# Antibody Fv substitutions against a SiaC family protein

The target was a SiaC family regulatory phosphoprotein domain-containing protein from Campylobacterales.

Target sequence: MNLFHMEQTKFTPEVFLDPEKMEMKFIGKSYPENAFEFYMPILDWIHEFFQKKNHETIKVNFEIVYFNSSSSKVFFDIFDLFEEAQADGSHIVINWIYDSDNDTAEEAGEDFRDDFENLTINLIGK

Starting Fv, numbered sequentially along each chain: VH: QVQLVQSGAEMKKPGASVKVSCKASGYTFTSRRIHWVRQAPGQGLEWMGWIRPRNGKTNYAQKFQDWVTMTRDTSINTAYMELRLRSDDTAVYYCARKRKRHKLRAAADWGQGTLVTVSS VL: DIQMTQSPSFLSASVGDRVTITCRASQGDGFFSAWYQQKPGKAPKLLIYANDELYRGVPSRFGGSGSGTEFTLTISSLQPEDFATYYCQQYNFKYSTFGPGTKVEIK

Computed backbone of the complex, before any changes:
């Protein structure tokens, strides 16, 4: 599999998916006009990545400053893929990184952790 | 399966406090926030706030910031809403929880409601 | 502080009619909508969540649409059991607000 990289824009995050380093990064703002269209190639990449078994820990960083409601729906879909992969034997560590002054982002992280009780989701206030 | 069973009706005077209980069963109590919603006779629904049972954190609607206290007892799977009553606080008080999984959720499971009547 | 309006406040319709209820909010960014049905003496029942998702067990004649500051509930063919009051709700991960309600009566 090839490394997947999308540059950050005014309305979309930087996305960095590295199959050799076992790293996934989402950084910036997520306000795409069509969240399905923006995230579909990312979801496809993640799904393909987990078709191959790997014994190494996969590290996932979400550092999203702002996000709209359609992006929130997609974040649940991404975490569903992680939960499925972990049930199939993958080991995944997720860091939800938020501004300490952003109460809504903090509560989103708490809700993700409640919903995906079998995933390791670290809440990191900065 | 999921049940939220609330305490019985209360009759109070203005200036008194009321503490309504909501006992949860059929799920892991600490895995979901409990919301409180009230409805005055003939009126609409009014969101009061929530408590996260895992850590006791609360968030109150601005209108209720100085008047409501939400607590829980995880040993008996029970949430509490305590309100310092005024004459216009006659209402049915509901507890509710959001459904787990996959989508941003709304309140799917509701208690039966507790009528609190405030009369002088 | 989110302000919510809901129109109409009251609706009288016949069995089989298409009914549309509209909710408007003063803010919309980062919020979702839900719709509830309430019958006298009963707790509210969830119909629609996350703007357009039908809650399980809810008849397919109910549908939700819209986002941001304007949301609609549609009942494609009104049934006798749909006599109730309907509430919209706007919510995110922290806050929630209900609309004032729409009472639906069957002619």
């Amino acid at each position: 599999m090839n490394l997947f990289h999308m540059e950050q824009t005014k309305f979309t995050p930087e996305v960095f998916l590295d199959p050799e380093k076992m790293e996934m990064k989402f950084i910036g703002k997520s306000y795409p006009e069509n969240a399905f269209e923006f995230y579909m190639p990312i979801l496809d990449w993640i799904h393909e990545f987990f078709q191959k078994k790997n014994h190494e820990t996969i590290k996932v960083n979400f550092e999203i400053v702002y996000f709209n409601s359609s992006s929130s729906k997609v974040f649940f879909d991404i975490f569903d893929l992680f939960e499925e992969a972990q049930a199939d034997g993958s080991h995944i560590v997720i860091n939800w990184i938020y501004d300490s002054d952003n109460d809504t982002a903090e509560e989103a992280g708490e809700d993700f952790r409640d919903d995906f009780e079998n995933l390791t989701i670290n809440l990191i206030g900065k | 399966q999921v049940q939220l069973v609330q305490s019985g009706a209360e009759m109070k005077k203005p200036g008194a406090s009321v503490k309504v209980s909501c006992k949860a069963s059929g799920y892991t109590f600490t895995s979901r926030r409990i919301h409180w919603v009230r409805q005055a006779p003939g009126q609409g629904l009014e969101w009061m706030g929530w408590i996260r049972p895992r850590n006791g954190k609360t968030n109150y609607a601005q209108k209720f910031q100085d008047w409501v206290t939400m607590t829980r007892d995880t040993s008996i799977n029970t949430a509490y809403m305590e309100l310092r009553l005024r004459s216009d606080d006659t209402a049915v008080y509901y507890c509710a929880r959001k459904r787990k999984r996959h989508k941003l959720r709304a309140a799917a499971d509701w208690g039966q409601g507790t009528l609190v009547t405030v009369s002088s | 502080d989110i302000q919510m309006t809901q129109s109409p406040s009251f609706l009288s319709a016949s069995v089989g009619d298409r009914v549309t209820i509209t909710c408007r909010a003063s803010q919309g960014d980062g919020f979702f909508s839900a719709w509830y049905q309430q019958k006298p003496g009963k707790a509210p029942k969830l119909l629609i969540y996350a703007n357009d998702e039908l809650y399980r067990g809810v008849p397919s004649r109910f549908g939700g649409s819209g986002s941001g500051t304007e949301f609609t509930l549609t009942i494609s063919s009104l049934q006798p059991e749909d006599f109730a009051t309907y509430y919209c709700q706007q919510y995110n991960f922290k806050y929630s607000t209900f609309g004032p309600g729409t009472k639906v009566e069957i002619k």

All structures and outcomes below were predicted by computation, and none was measured in an assay.

## Step 1. VL G30D/Y55Q

Following VL G30D/Y55Q, the complex was predicted to be more stable. In CDR-L1, D30 grazed target F67 and S69 as the glycine had, and also reached target N68 and T104. VL position 55 made no lasting contact in either form. Elsewhere, VH K98 gained a salt bridge to target D115, while packing on target S72 diminished. Neither substitution could be credited alone, and both were carried forward.

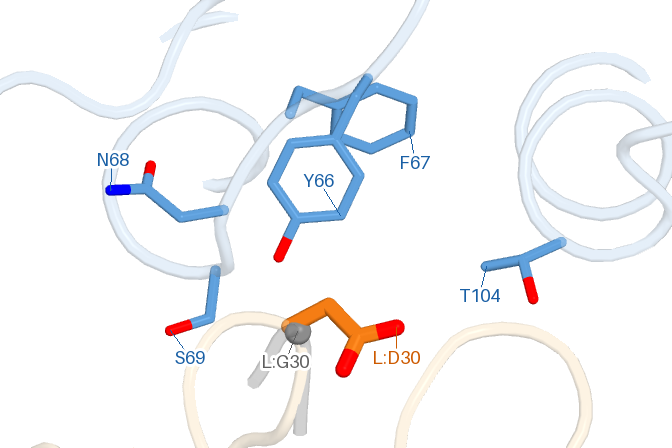
VL G30D beside target F67, N68, S69 and T104, with the old side chain gray, the new one orange and target residues blue. Here and below, any dashes link polar atoms that lie close in one sampled model; some don't hold up in repeat predictions, and the text doesn't count them.

## Step 2. VL D52F/F93N

For VL D52F/F93N, the computed verdict was a severely impaired binder. No reliable pose emerged. In the running best, VL D52 had paired with target K73, and F93 of CDR-L3 had packed against a patch including target F67, F76 and A108. Losing the charge pair, the aromatic ring or both may have been responsible.

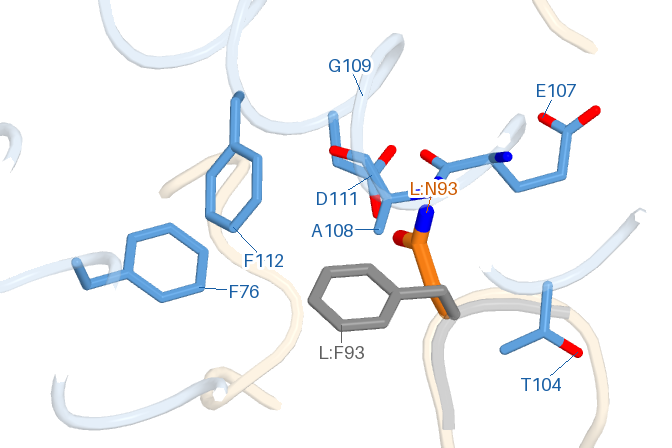
VL F93N laid onto the earlier pose, near target F76, E107, A108 and D111.

## Step 3. VH L104I and VL N92F

VH L104I with VL N92F amounted to a downgrade in predicted binding. VH I104 kept the leucine's packing on target F76 and added K73. VL N92 had only brushed target T104, whereas F92 also lay against F67, N68, S69 and S72. However, VL F31 lost its backbone hydrogen bond to target S69, suggesting that the added bulk disturbed neighboring contacts.

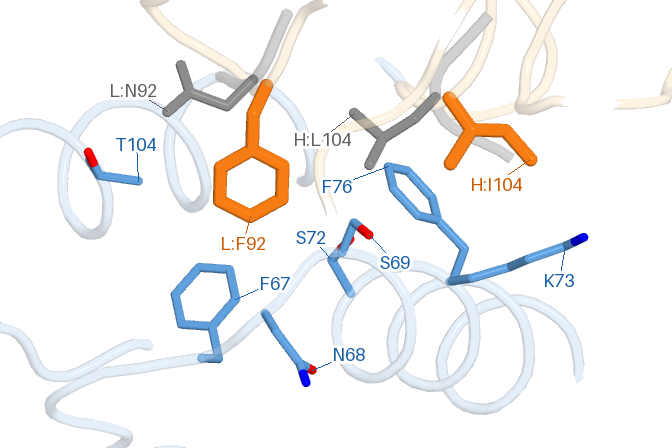
VL N92F and VH L104I with target F67, N68, S69, K73 and F76.

## Step 4. VH T30I/K57L and VL D30N/F93L

With VH T30I/K57L and VL D30N/F93L present, the predicted hold on the target loosened greatly. The variant could not be placed with confidence. VH T30 and VL D30 had been peripheral, but VH K57 had formed salt bridges with target E106 and E107, which leucine cannot do. VL F93 again lost its ring. These last two changes were the likelier causes, although neither was isolated.

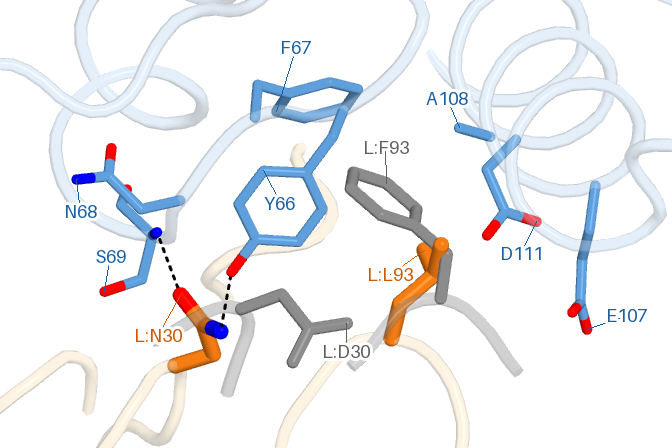
VL F93L and D30N near target F67, N68, S69, E107 and D111.

## Step 5. VH R33Y and VL D29S

VH R33Y with VL D29S sharply lowered the predicted affinity. In CDR-H1, the salt bridge from R33 to target D111 gave way to a hydrogen bond and packing from tyrosine. VL position 29 lost its main-chain hydrogen bond with target S69. The pose shifted, and VH W50 came off target E107. A neutral ring was plausibly a poor replacement for a cation facing this acidic helix.

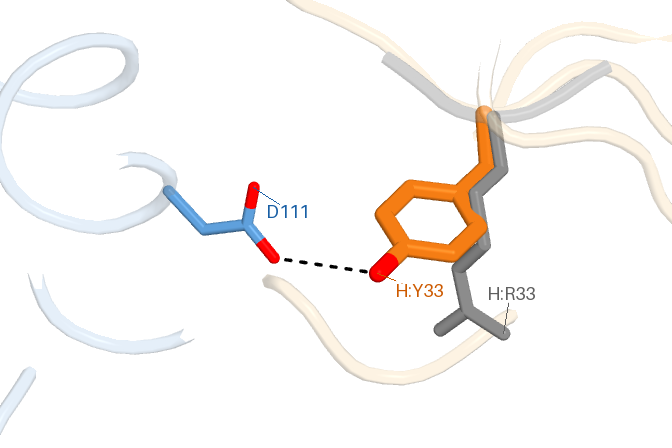
VH R33Y at target D111, with the old binder laid onto the new pose.

## Step 6. VH K103P

VH K103P, when placed in the running best, shifted predicted binding unfavorably. The CDR-H3 lysine had lightly touched target F76 and D77, whereas proline packed on S72, K73 and F76. Meanwhile, VL D52 lost its salt bridge to target K73, and VL F31 its backbone hydrogen bond to target S69. In this background, the new packing apparently did not repay those losses.

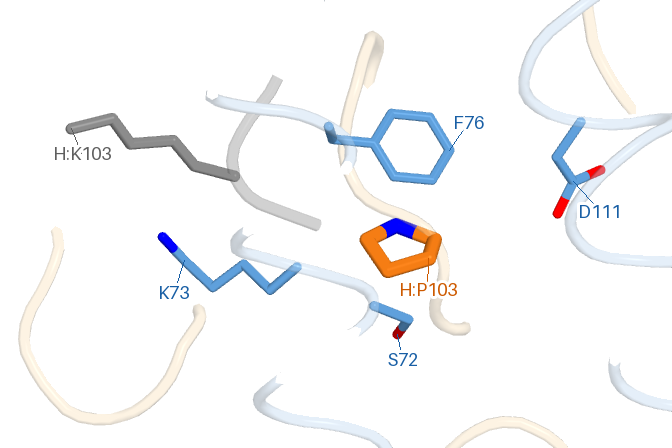
VH K103P with target S72, K73 and F76, the old binder laid onto the new pose.

## Step 7. VH R101Y/L104V and VL D30E/F32L

Following VH R101Y/L104V and VL D30E/F32L, the modelled complex was less stable. VH Y101 lacked the arginine's salt bridge to target E83, and the shorter VH V104 no longer reached target F76. VL L32 stayed on target S69 but left K73, while VL E30 remained marginal. Any of these lost contacts could have contributed.

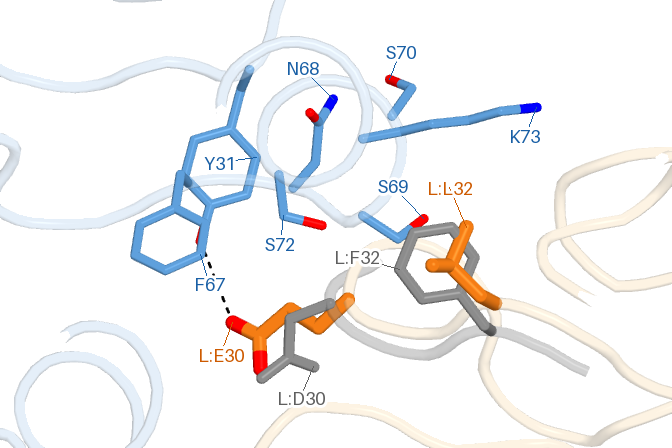
VL D30E/F32L near target F67, N68, S69 and K73.

## Step 8. VH R32S

For VH R32S, the computed verdict was an improved binder. The CDR-H1 arginine had formed a salt bridge with target D115, whereas serine merely skimmed target D114. VH K100 gained packing on target D115, so removing one of several nearby cations may have eased crowding around that carboxylate. The substitution was carried forward.

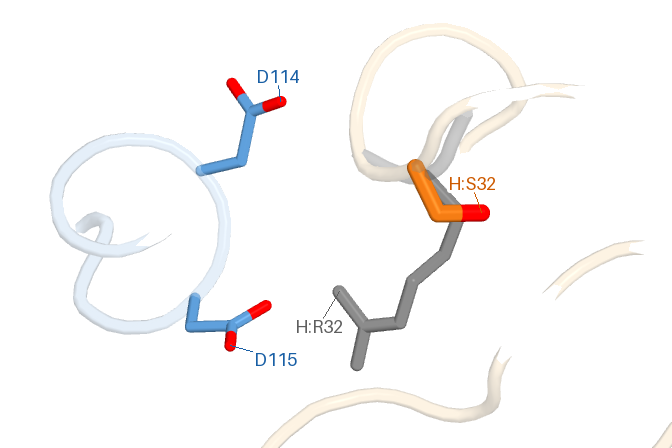
VH R32S beside target D114 and D115.

## Step 9. VL N92Y

VL N92Y was a major downgrade in predicted binding. Unlike the asparagine, which had hardly engaged target T104, tyrosine packed on F67, S69 and T104 and hydrogen-bonded to the F67 backbone. Despite new salt bridges elsewhere, VL D29 lost its main-chain bond with target S69, and VL F32 came off target K73. As in step 3, a ring here seemed to unsettle CDR-L1.

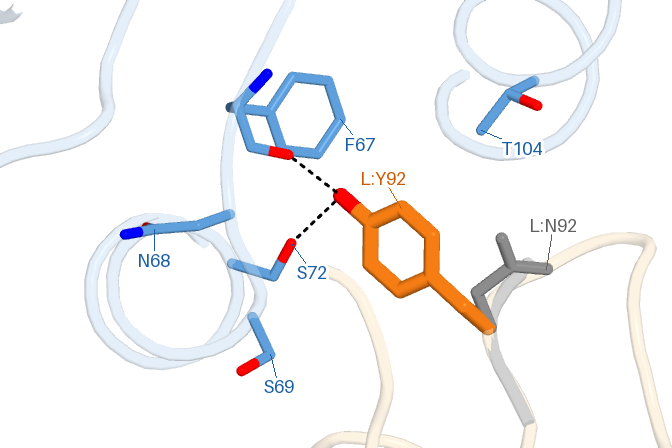
VL N92Y with target F67, N68, S69, S72 and T104.

## Step 10. VH R52D and VL F31T/A50G/K94N

Once VH R52D and VL F31T/A50G/K94N were introduced, the expected hold on the target weakened drastically. No dependable pose was obtained. R52 of CDR-H2 had bridged target E107, D111 and D114, which would probably repel an aspartate. VL K94N also removed the charge paired with target D103. VL F31 and A50 had bonded to target S69 and K73 through their backbones, so their part was harder to judge.

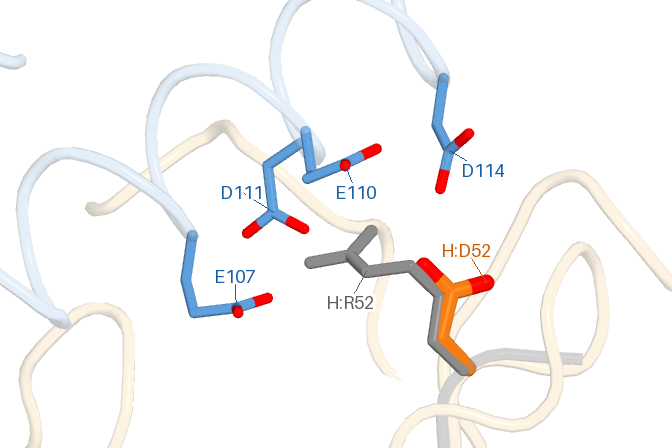
VH R52D laid onto the earlier pose, facing target E107, E110, D111 and D114.

## Step 11. VH H102I/K103P

Relative to the running best, VH H102I/K103P lowered the predicted affinity. VH position 102 had no persistent contact before or after, while position 103 traded packing on target K73 for F76. VH R101 gained hydrogen bonds with target D115, but VL D29 and F31 both lost their backbone bonds to target S69. As in step 6, the proline may have been accommodated at the light chain's expense.

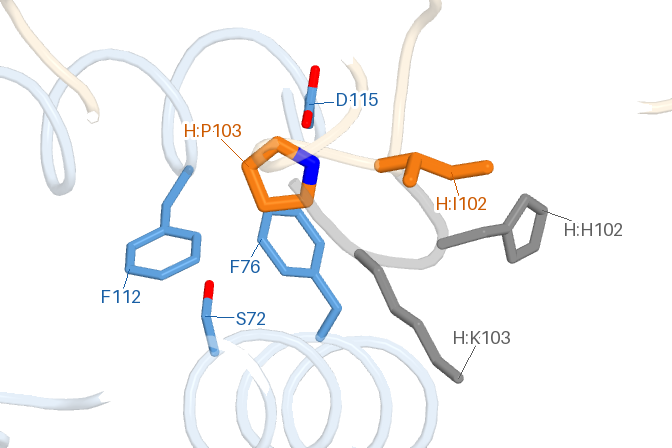
VH H102I/K103P near target S72, F76, F112 and D115, with the old binder laid onto the new pose.

## Step 12. VH R52N/R54K

VH R52N/R54K shifted predicted binding very unfavorably. VH K54 preserved the salt bridge to target D114. VH N52, however, gave up the bridges to target E107, D111 and D114 and only grazed E110. Together with step 10, this suggested that VH position 52 needed a long, positively charged side chain.

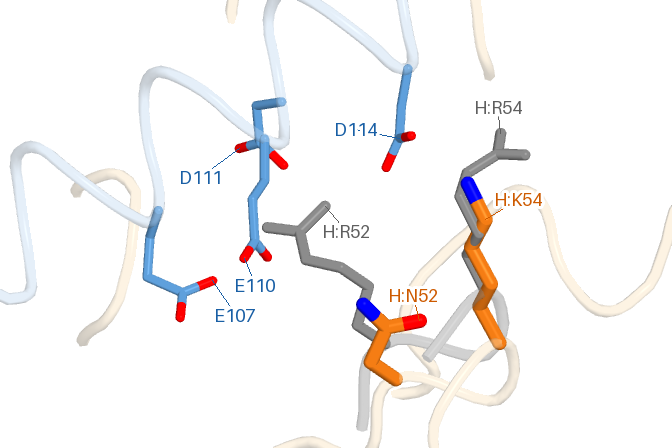
VH R52N/R54K facing target E107, E110, D111 and D114.

## Step 13. VL K94R

Following VL K94R, the complex was predicted to be about equally stable. Arginine reproduced the lysine's packing and salt bridge with target D103, consistent with either cation serving at this CDR-L3 position. The running best was unchanged.

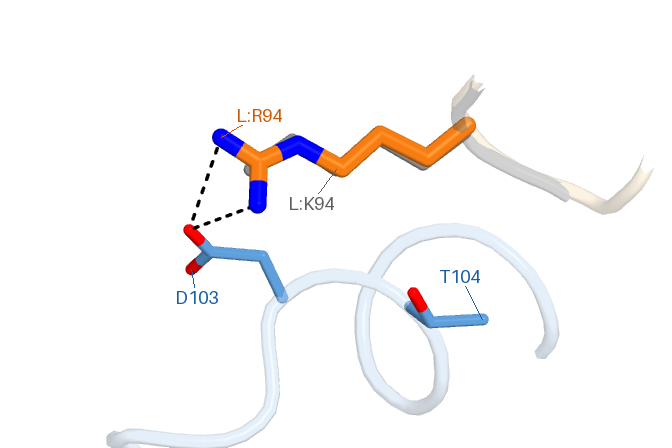
VL K94R beside target D103 and T104.

## Step 14. VH R99K/K103P and VL F31G/K94R

For VH R99K/K103P with VL F31G/K94R, the computed verdict was an improved binder. VH P103 packed on target S72, K73 and F76, where lysine had packed only on K73. VL G31 lost the backbone bond to target S69, VL R94 left target D103, and VH position 99 remained out of contact. Target E107 exchanged salt bridges from VH R52 and K57 for one from VH R33, and VH K100 gained a bridge to target D115.

The contacts did not establish why this proline-containing variant fared better than those of steps 6 and 11. A flexible glycine in CDR-L1 may have helped, but it was never tested alone. All four substitutions were carried forward.

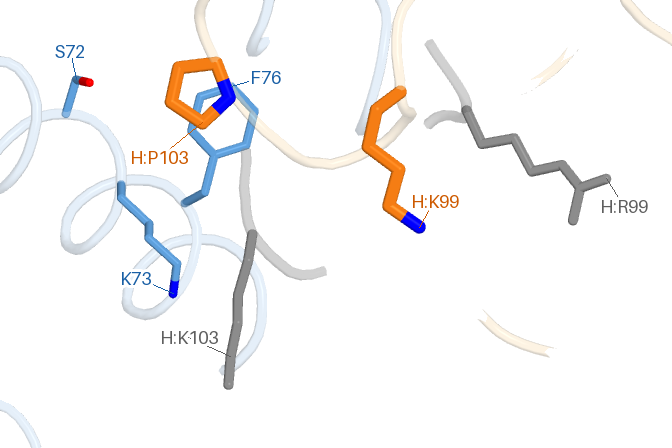
VH R99K/K103P with target S72, K73 and F76, the old binder laid onto the new pose.

## Step 15. VH P103L and VL F93S

VH P103L with VL F93S represented a large downgrade in predicted binding. VH L103 packed on target S69 instead of the proline's S72, K73 and F76. VL S93 only brushed target T104 and E107, and lost the ring's packing on F67 and S72. Both changes withdrew contact from the same region, so their effects could not be separated.

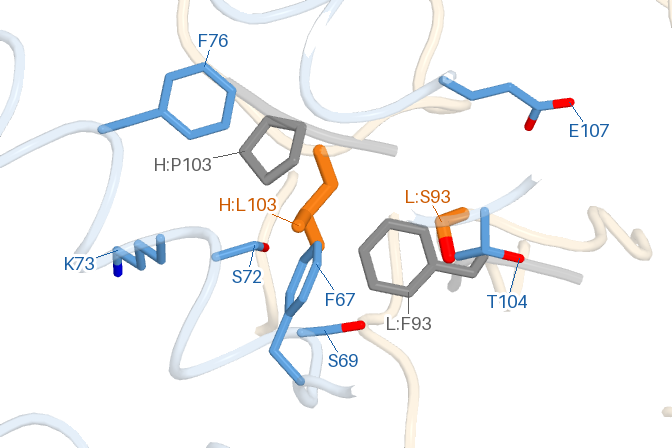
VL F93S and VH P103L with target F67, S69, S72, K73, F76, T104 and E107.

## Final design and target preferences

The best design overall came from step 14 and carried VH R32S/R99K/K103P and VL G30D/F31G/Y55Q/K94R. Its modelled interface was confident, and its predicted binding was far better than that of the starting Fv.

Final sequence: VH: QVQLVQSGAEMKKPGASVKVSCKASGYTFTSSRIHWVRQAPGQGLEWMGWIRPRNGKTNYAQKFQDWVTMTRDTSINTAYMELRLRSDDTAVYYCARKKKRHPLRAAADWGQGTLVTVSS VL: DIQMTQSPSFLSASVGDRVTITCRASQGDDGFSAWYQQKPGKAPKLLIYANDELQRGVPSRFGGSGSGTEFTLTISSLQPEDFATYYCQQYNFRYSTFGPGTKVEIK

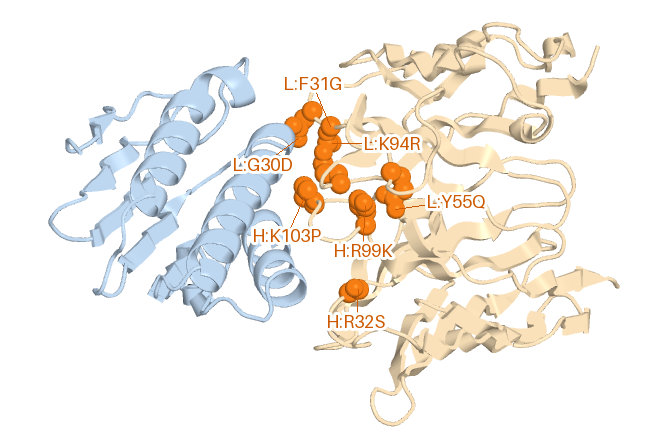
The final complex, with the target pale blue, the binder pale orange and side chains that differ from the start as orange spheres.

The predictions favored long cationic side chains facing the target's acidic surface. VH R33 and R52 together engaged target E107, E110, D111 and D114, supported by VH R54, K57 and R105. VH K98 and K100 paired with target D115, and VH R101 with target D80 and E83. More charge was not always better, since serine was preferred to arginine at VH position 32.

Around target F67 to F76, the predictions favored packing with a few polar partners. VL F93 lay on target F67, S72, T104 and E107, while VL F32 covered target S69, S70 and K73. VL D30 hydrogen-bonded to target S69, and the acidic VL E53 paired with target K73. VH P103 packed here too, but was favored only alongside the other step 14 substitutions.

The predictions argued against aromatic residues at VL position 92, despite the contacts they added. They also disfavored every variant that removed the positive charge of VH R33 or R52 or the ring of VL F93, although each of those changes came with other substitutions.